# Substitutions in a minibinder against SarX

The target is the HTH-type transcriptional regulator SarX from Staphylococcus aureus.

Target sequence: MNTEKLETLLGFYKQYKALSEYIDKKYKLSLNDLAVLDLTMKHCKDEKVLMQSFLKTAMDELDLSRTKLLVSIRRLIEKERLSKVRSSKDERKIYIYLNNDDISKFNALFEDVEQFLNI

Starting binder: MEERIRQLERQLAEIERKMKSDPDIGRFAKILFVLLQRGVKALREGTFSEEAFQQFASFLRKQIRRLRRMVAN

Here is the predicted structure of the unmutated complex.
């Protein structure tokens, strides 16, 4: 077995586990959180989106349960990577969105991840 | 073993074509694709027991299904 084959095998296991551990240690986020955050950039960058509408979309596109998605969204808001606002007309309605600081943090996070994986 | 590897390779090739034709593919989807491409290559080039092969192949298939949904509109 040549060195390139062994490095490819080790690189896959190392990089997958190492990425998960790196993100957890540095940002206190999971890989699922990164997937959810990426989806918020796609759908919530330019406008506020109802939480319940986003959940329907995310359940379909990410194949994740509602419970796992809610945990991720709550964590992202707690970590100040996603913003929420209550409707002035109906305080039970919550909107999510990305402000300028959230977008800046998004770009920095994914640049760091891409550099970590040498992409 | 060979048939399963070919199935995974076909699925990744389909996903790659979709990603190249769509400028709005998210950054996490691109990262996951690279990792899965490395994983399927490792599966083809490595030597595994039947049990280890099936576990690894099953893991990759699950993640490829997830990626396919992420790149579908």
């Amino acid at each position: 077995m040549n060195t390139e084959k062994l490095e490819t095998l080790l690189g896959f296991y190392k990089q997958y586990k190492a990425l998960s551990e790196y993100i957890d240690k540095k940002y206190k986020l999971s890989l699922n959180d990164l997937a959810v955050l990426d989806l918020t950039m796609k759908h919530c960058k330019d406008e506020k989106v109802l939480m319940q509408s986003f959940l329907k979309t995310a359940m379909d596109e990410l194949d994740l349960s509602r419970t796992k998605l809610l945990v991720s969204i709550r964590r992202l808001i707690e970590k100040e990577r996603l913003s929420k606002v209550r409707s002035s007309k109906d305080e039970r309605k919550i909107y999510i969105y990305l402000n300028n600081d959230d977008i800046s943090k998004f770009n920095a996070l994914f640049e760091d991840v891409e550099q970590f994986l040498n992409i | 073993m060979e048939e399963r590897i070919r199935q995974l390779e076909r699925q990744l090739a389909e996903i790659e074509r979709k990603m190249k034709s769509d400028p709005d593919i998210g950054r996490f989807a691109k990262i996951l694709f690279v990792l899965l491409q490395r994983g399927v290559k490792a599966l083809r080039e490595g030597t595994f027991s039947e049990e280890a092969f099936q576990q690894f192949a099953s893991f990759l298939r699950k993640q490829i299904r997830r990626l396919r949904r992420m790149v579908a509109n």

All structures and binding changes here are computer predictions, not laboratory measurements.

## 1. I25T and F28L

The binder's Ile25 sits in a loop without steady target contact, while Phe28 in helix 2 rests against target Leu34, Ala35, Asp38 and Phe110. What do I25T and F28L do?

The modelled interaction is about unchanged, so the starting design remains the incumbent, the best so far. Leu28 keeps the same partners and the backbone hydrogen bond to target Asp38, suggesting that an aromatic ring is optional here.

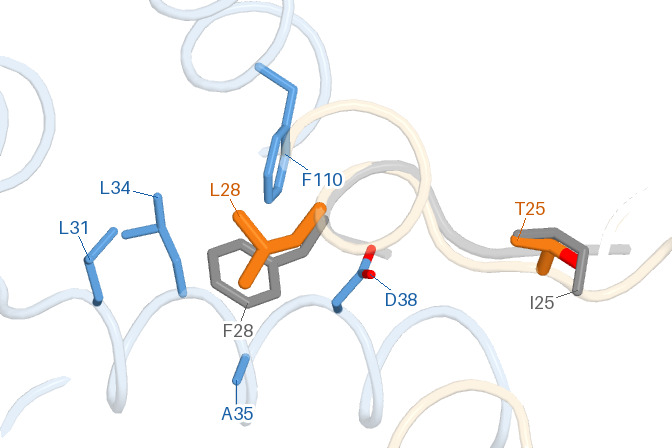
F28L and I25T, with old side chains gray, new ones orange, and target residues including Leu34, Asp38 and Phe110 blue. Each close-up shows one of several predicted models, with close polar atoms joined by dashes; the discussion ignores those that don't recur across predictions.

## 2. R27Y and A29E

In binder helix 2, Arg27 lies against target Phe106 and Phe110, forms a salt bridge with Glu114, and hydrogen-bonds to Asn107 and, through its backbone, Asp38. Binder Ala29 grazes that aspartate. How do R27Y and A29E fare?

The predicted loss is large, and the incumbent stays. The binder cannot be placed reliably on the target. Losing arginine's contacts or bringing a negative charge near target Asp38 could each contribute.

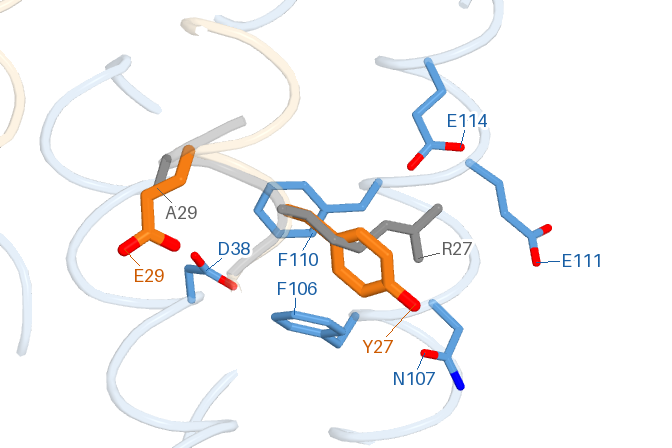
R27Y and A29E, with target Asp38, Phe106, Asn107, Phe110 and Glu114.

## 3. R27N

What if R27N alone shortens the binder side chain that reaches target Phe106, Asn107, Phe110 and Glu114?

This variant is predicted to bind worse and is dropped. Asn27 retains the backbone bond to target Asp38 and touches Phe110, but loses Phe106, Asn107 and Glu114. Arginine's length and positive charge probably both matter.

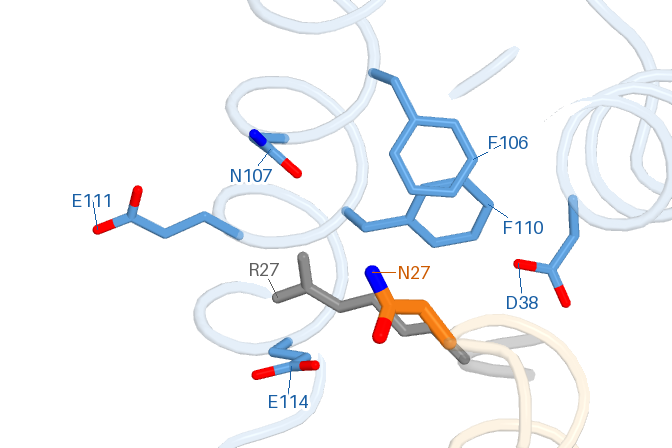
R27N, with target Asp38, Phe106, Asn107, Phe110 and Glu114.

## 4. F28L, L35M and F56L

Binder Phe28 occupies the patch around target Leu34. Further along helix 2, Leu35 touches target Tyr16 and Leu117, while Phe56 in helix 3 meets target Phe12 and Tyr13. What follows from F28L, L35M and F56L?

Predicted binding stays about level, and none is kept. Leu28 preserves its contacts, Met35 adds target Phe12, Gln15 and Leu19, and Leu56 trades target Phe12 for Leu9. The effects may be small or may cancel.

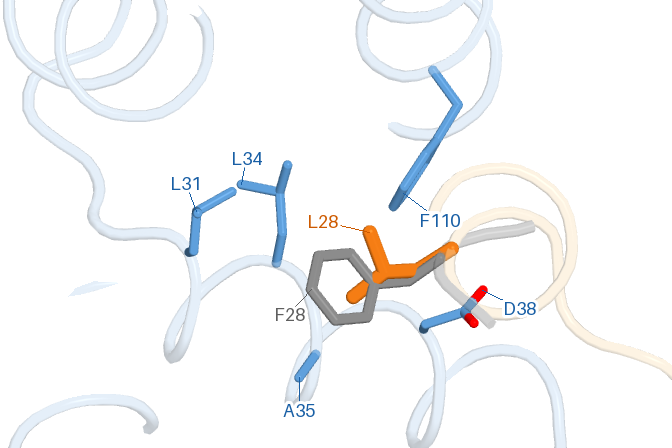
F28L, with target Leu31, Leu34, Ala35, Asp38 and Phe110.

## 5. R27G, A42W and R69Y

Binder Arg27 spans target Phe110 and Glu114, and Ala42 in helix 2 brushes target Thr8. In helix 3, Arg69 pairs with target Asp60 and touches Asp63. What is the effect of R27G, A42W and R69Y?

The modelled interaction gets much weaker, leaving the incumbent in place. No dependable bound arrangement emerges. Step 3 makes the removal of Arg27 a likely contributor, though tryptophan's bulk and the lost charge at 69 may also count.

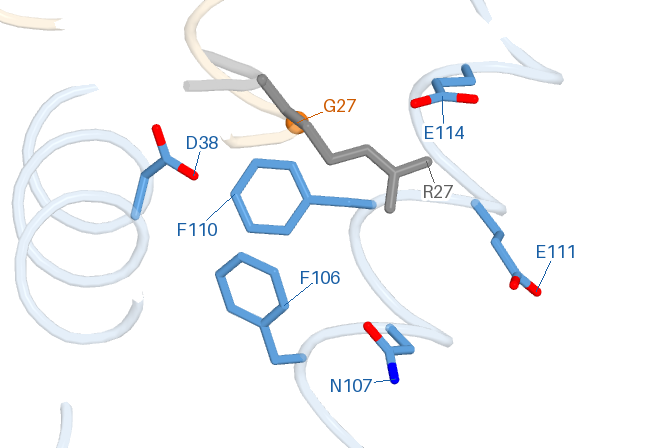
R27G, with target Asp38, Phe106, Asn107, Phe110 and Glu114.

## 6. E45D

Glu45 in binder helix 2 only skims target Lys5. Does E45D, with the same charge on a shorter side chain, make a difference?

Hardly any is predicted, so the incumbent stands. Asp45 makes a backbone hydrogen bond to target Lys5, while binder Met70 leaves target Leu62. Side-chain length seems to matter little here.

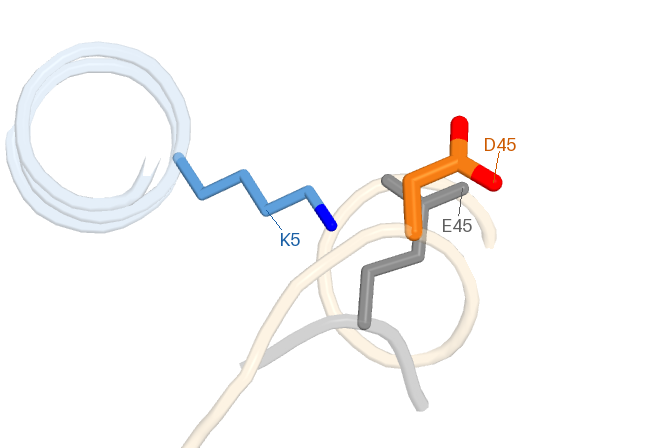
E45D, with target Lys5.

## 7. A42G

Binder Ala42 makes only glancing contact with target Thr8. What happens when A42G removes its methyl group?

The result is a predicted gain and a new incumbent. Gly42 has no steady partner, but binder Leu35 now reaches target Phe12, and binder Arg38 bonds to the backbone of target Asn118. The helix may settle differently, although that bond also appears in the neutral steps 1, 4 and 6 and is unlikely to be the whole explanation.

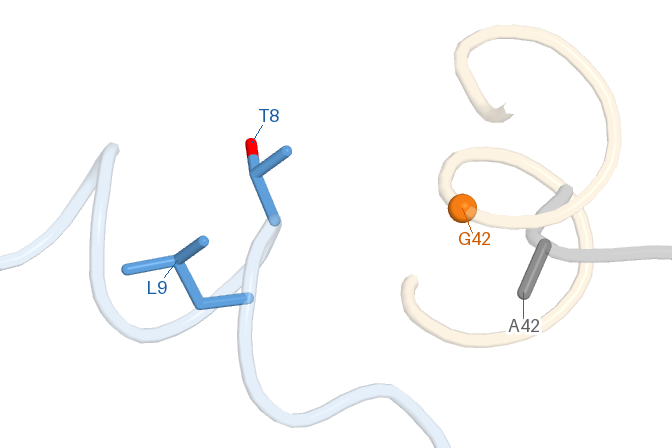
A42G, with target Thr8 and Leu9.

## 8. L32W, G39Y and M70K

In binder helix 2, Leu32 touches target Phe12, and Gly39 just reaches target Gly11 and Phe12. Met70 in helix 3 rests on target Leu62. How does the design respond to L32W, G39Y and M70K?

It is predicted to bind far worse, and all three are discarded. Trp32 meets target Tyr16, and Tyr39 spreads over target Phe12, Tyr13, Gln15 and Tyr16, while Lys70 makes only faint contact. Binder Leu35 and Phe59 both lose target Phe12, so the large rings may be displacing useful packing.

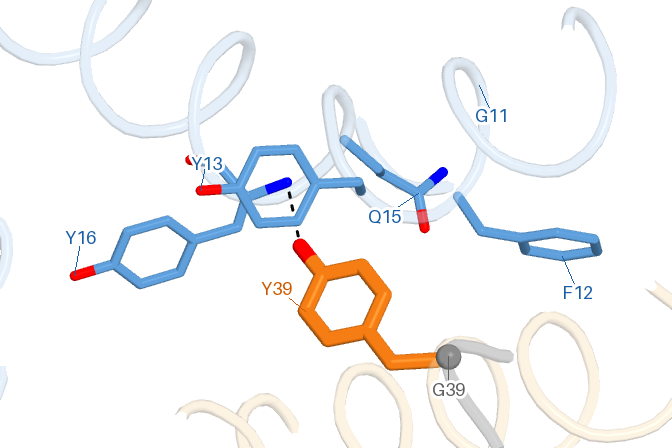
G39Y, with target Gly11, Phe12, Tyr13, Gln15 and Tyr16.

## 9. R38H

Arg38 in binder helix 2 forms a salt bridge with target Glu7 and hydrogen-bonds to target Gln15 and the backbones of Leu117 and Asn118. What does R38H do?

The modelled interaction gets weaker, so arginine stays. His38 keeps only the bond to target Gln15, and binder Ile31 loses target Glu114 and Ile119. Shorter and mostly uncharged, histidine probably cannot span arginine's polar partners.

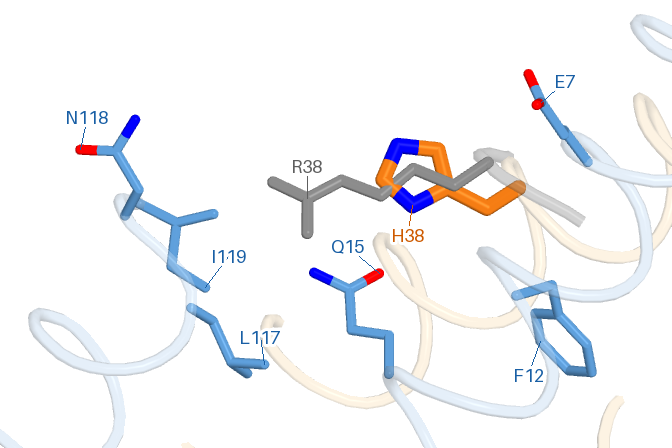
R38H, with target Glu7, Gln15, Leu117 and Asn118.

## 10. Q63H

Gln63 in binder helix 3 lies against target Phe12. How does Q63H compare?

A slight predicted gain makes it the incumbent. His63 touches both Phe12 and Tyr16 on the target, and binder Leu32 also reaches Tyr16. A flat ring plausibly fits this aromatic surface a little better than a flexible amide.

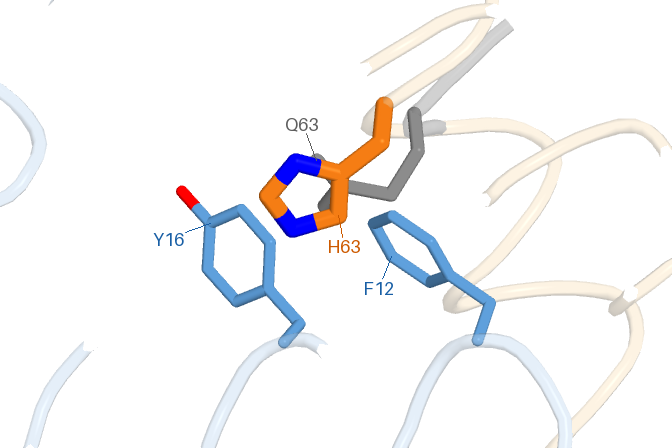
Q63H, with target Phe12 and Tyr16.

## 11. D24S, A29P and L35M

The binder's loop residue Asp24 brushes target Lys42. In helix 2, Ala29 grazes target Asp38, and Leu35 contacts target Phe12, Gln15 and Leu117. Where do D24S, A29P and L35M lead?

The modelled interaction gets stronger, and all three carry forward. Ser24 and Pro29 remain peripheral, Met35 adds target Leu19, and binder Leu32 loses target Tyr16. Methionine's reach may help, or proline may stiffen the early part of the helix. L35M also appears in the neutral step 4, and no substitution can be credited alone.

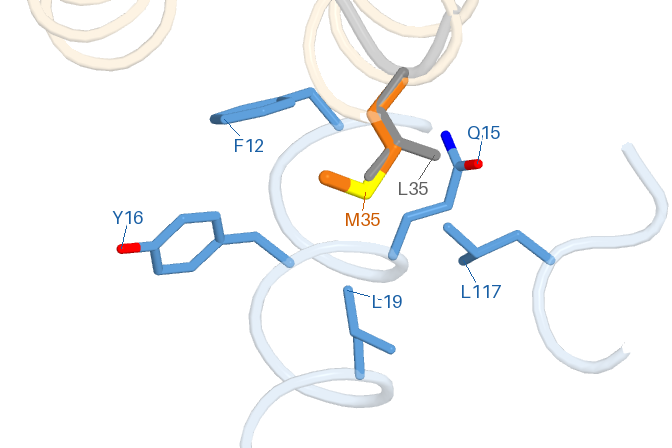
L35M, with target Phe12, Gln15, Tyr16, Leu19 and Leu117.

## 12. F56M

In the incumbent, Phe56 of helix 3 has no lasting contact with the target. Does F56M change anything?

Predicted binding is much the same, and Phe56 stays. Met56 reaches target Leu9, while binder Met35 exchanges target Leu19 for Tyr16. Together with step 4, this suggests that position 56 tolerates various hydrophobic side chains.

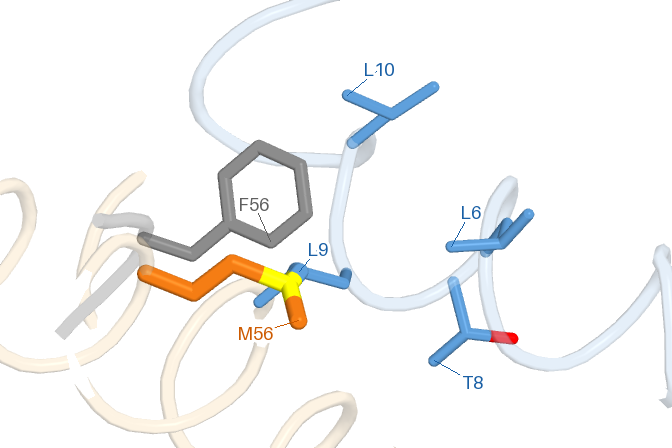
F56M, with target Leu6, Thr8, Leu9 and Leu10.

## 13. I31M and L60I

Ile31 in binder helix 2 contacts target Phe110, Val113, Glu114 and Ile119, while Leu60 in helix 3 meets target Phe12. What comes of I31M and L60I?

The variant is predicted to bind better and becomes the incumbent. Met31 settles against target Val113 and Leu117, Ile60 keeps target Phe12, and binder Met35 and Arg66 both gain target Tyr16. The benefit may lie in a better overall fit of these hydrophobic shapes, but their contributions cannot be separated.

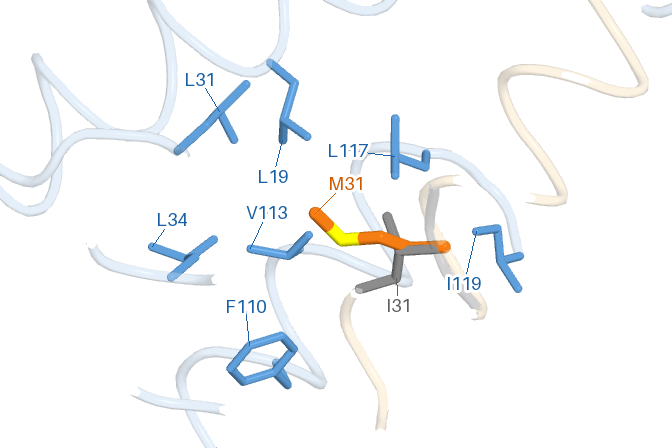
I31M, with target Phe110, Val113, Leu117 and Ile119.

## 14. L36V, R61Q and R66S

Leu36 in binder helix 2 touches target Phe12. In helix 3, Arg61 has no steady partner, and Arg66 hydrogen-bonds to target Tyr16 and Asn32. How do L36V, R61Q and R66S turn out?

They bring a predicted loss and are not kept. Val36 still touches target Phe12, though binder Leu32 no longer does, and neither Gln61 nor Ser66 engages the target. Losing Arg66's hydrogen bonds is a plausible cause, perhaps compounded by looser packing.

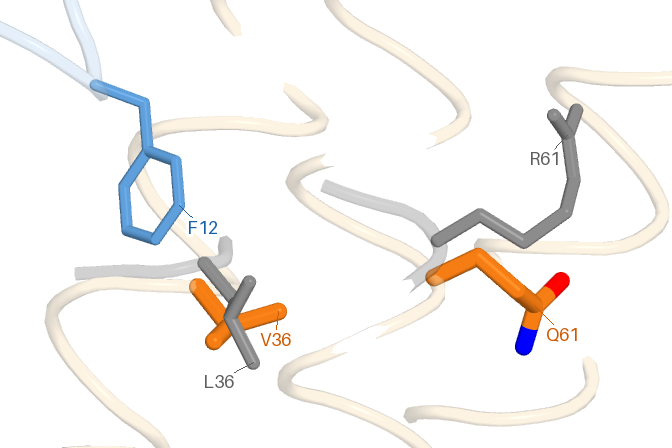
L36V and R61Q, with target Phe12.

## What SarX wants from a binder

The best design is the incumbent from step 13, carrying D24S, A29P, I31M, L35M, A42G, L60I and Q63H. It is predicted to bind far better than the start.

Final binder: MEERIRQLERQLAEIERKMKSDPSIGRFPKMLFVMLQRGVKGLREGTFSEEAFQQFASFIRKHIRRLRRMVAN

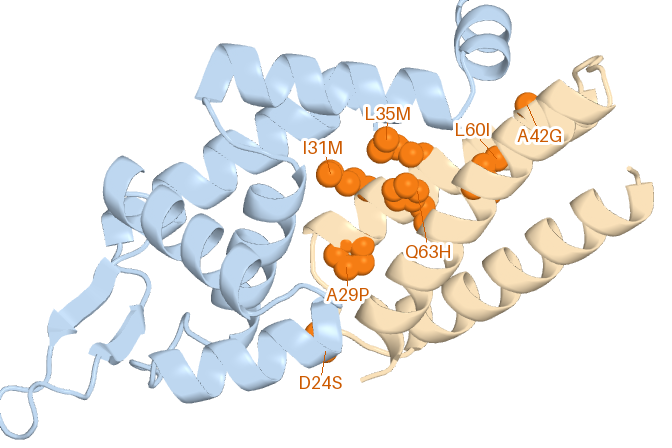
The final complex, with the target pale blue, the binder pale orange and side chains differing from the start as orange spheres.

The predictions favor a hydrophobic face across binder helices 2 and 3. Leu32, Met35, Leu36, Phe59 and Ile60, joined by His63, surround target Phe12, with several also reaching Tyr16. Binder Met31 covers target Val113 and Leu117, and position 28 accepts phenylalanine or leucine.

They also favor long, positive side chains around that face. The evidence is clearest for binder Arg27 and Arg38, each tested alone. Arg66 and Arg69 make polar contacts too, but are replaced only in combinations. Glycine is preferred over alanine at binder position 42, while 45 and 56 tolerate conservative changes.

The predictions argue against shortening the interface arginines and, less certainly, against crowding binder positions 32, 39 and 42 with large aromatic rings.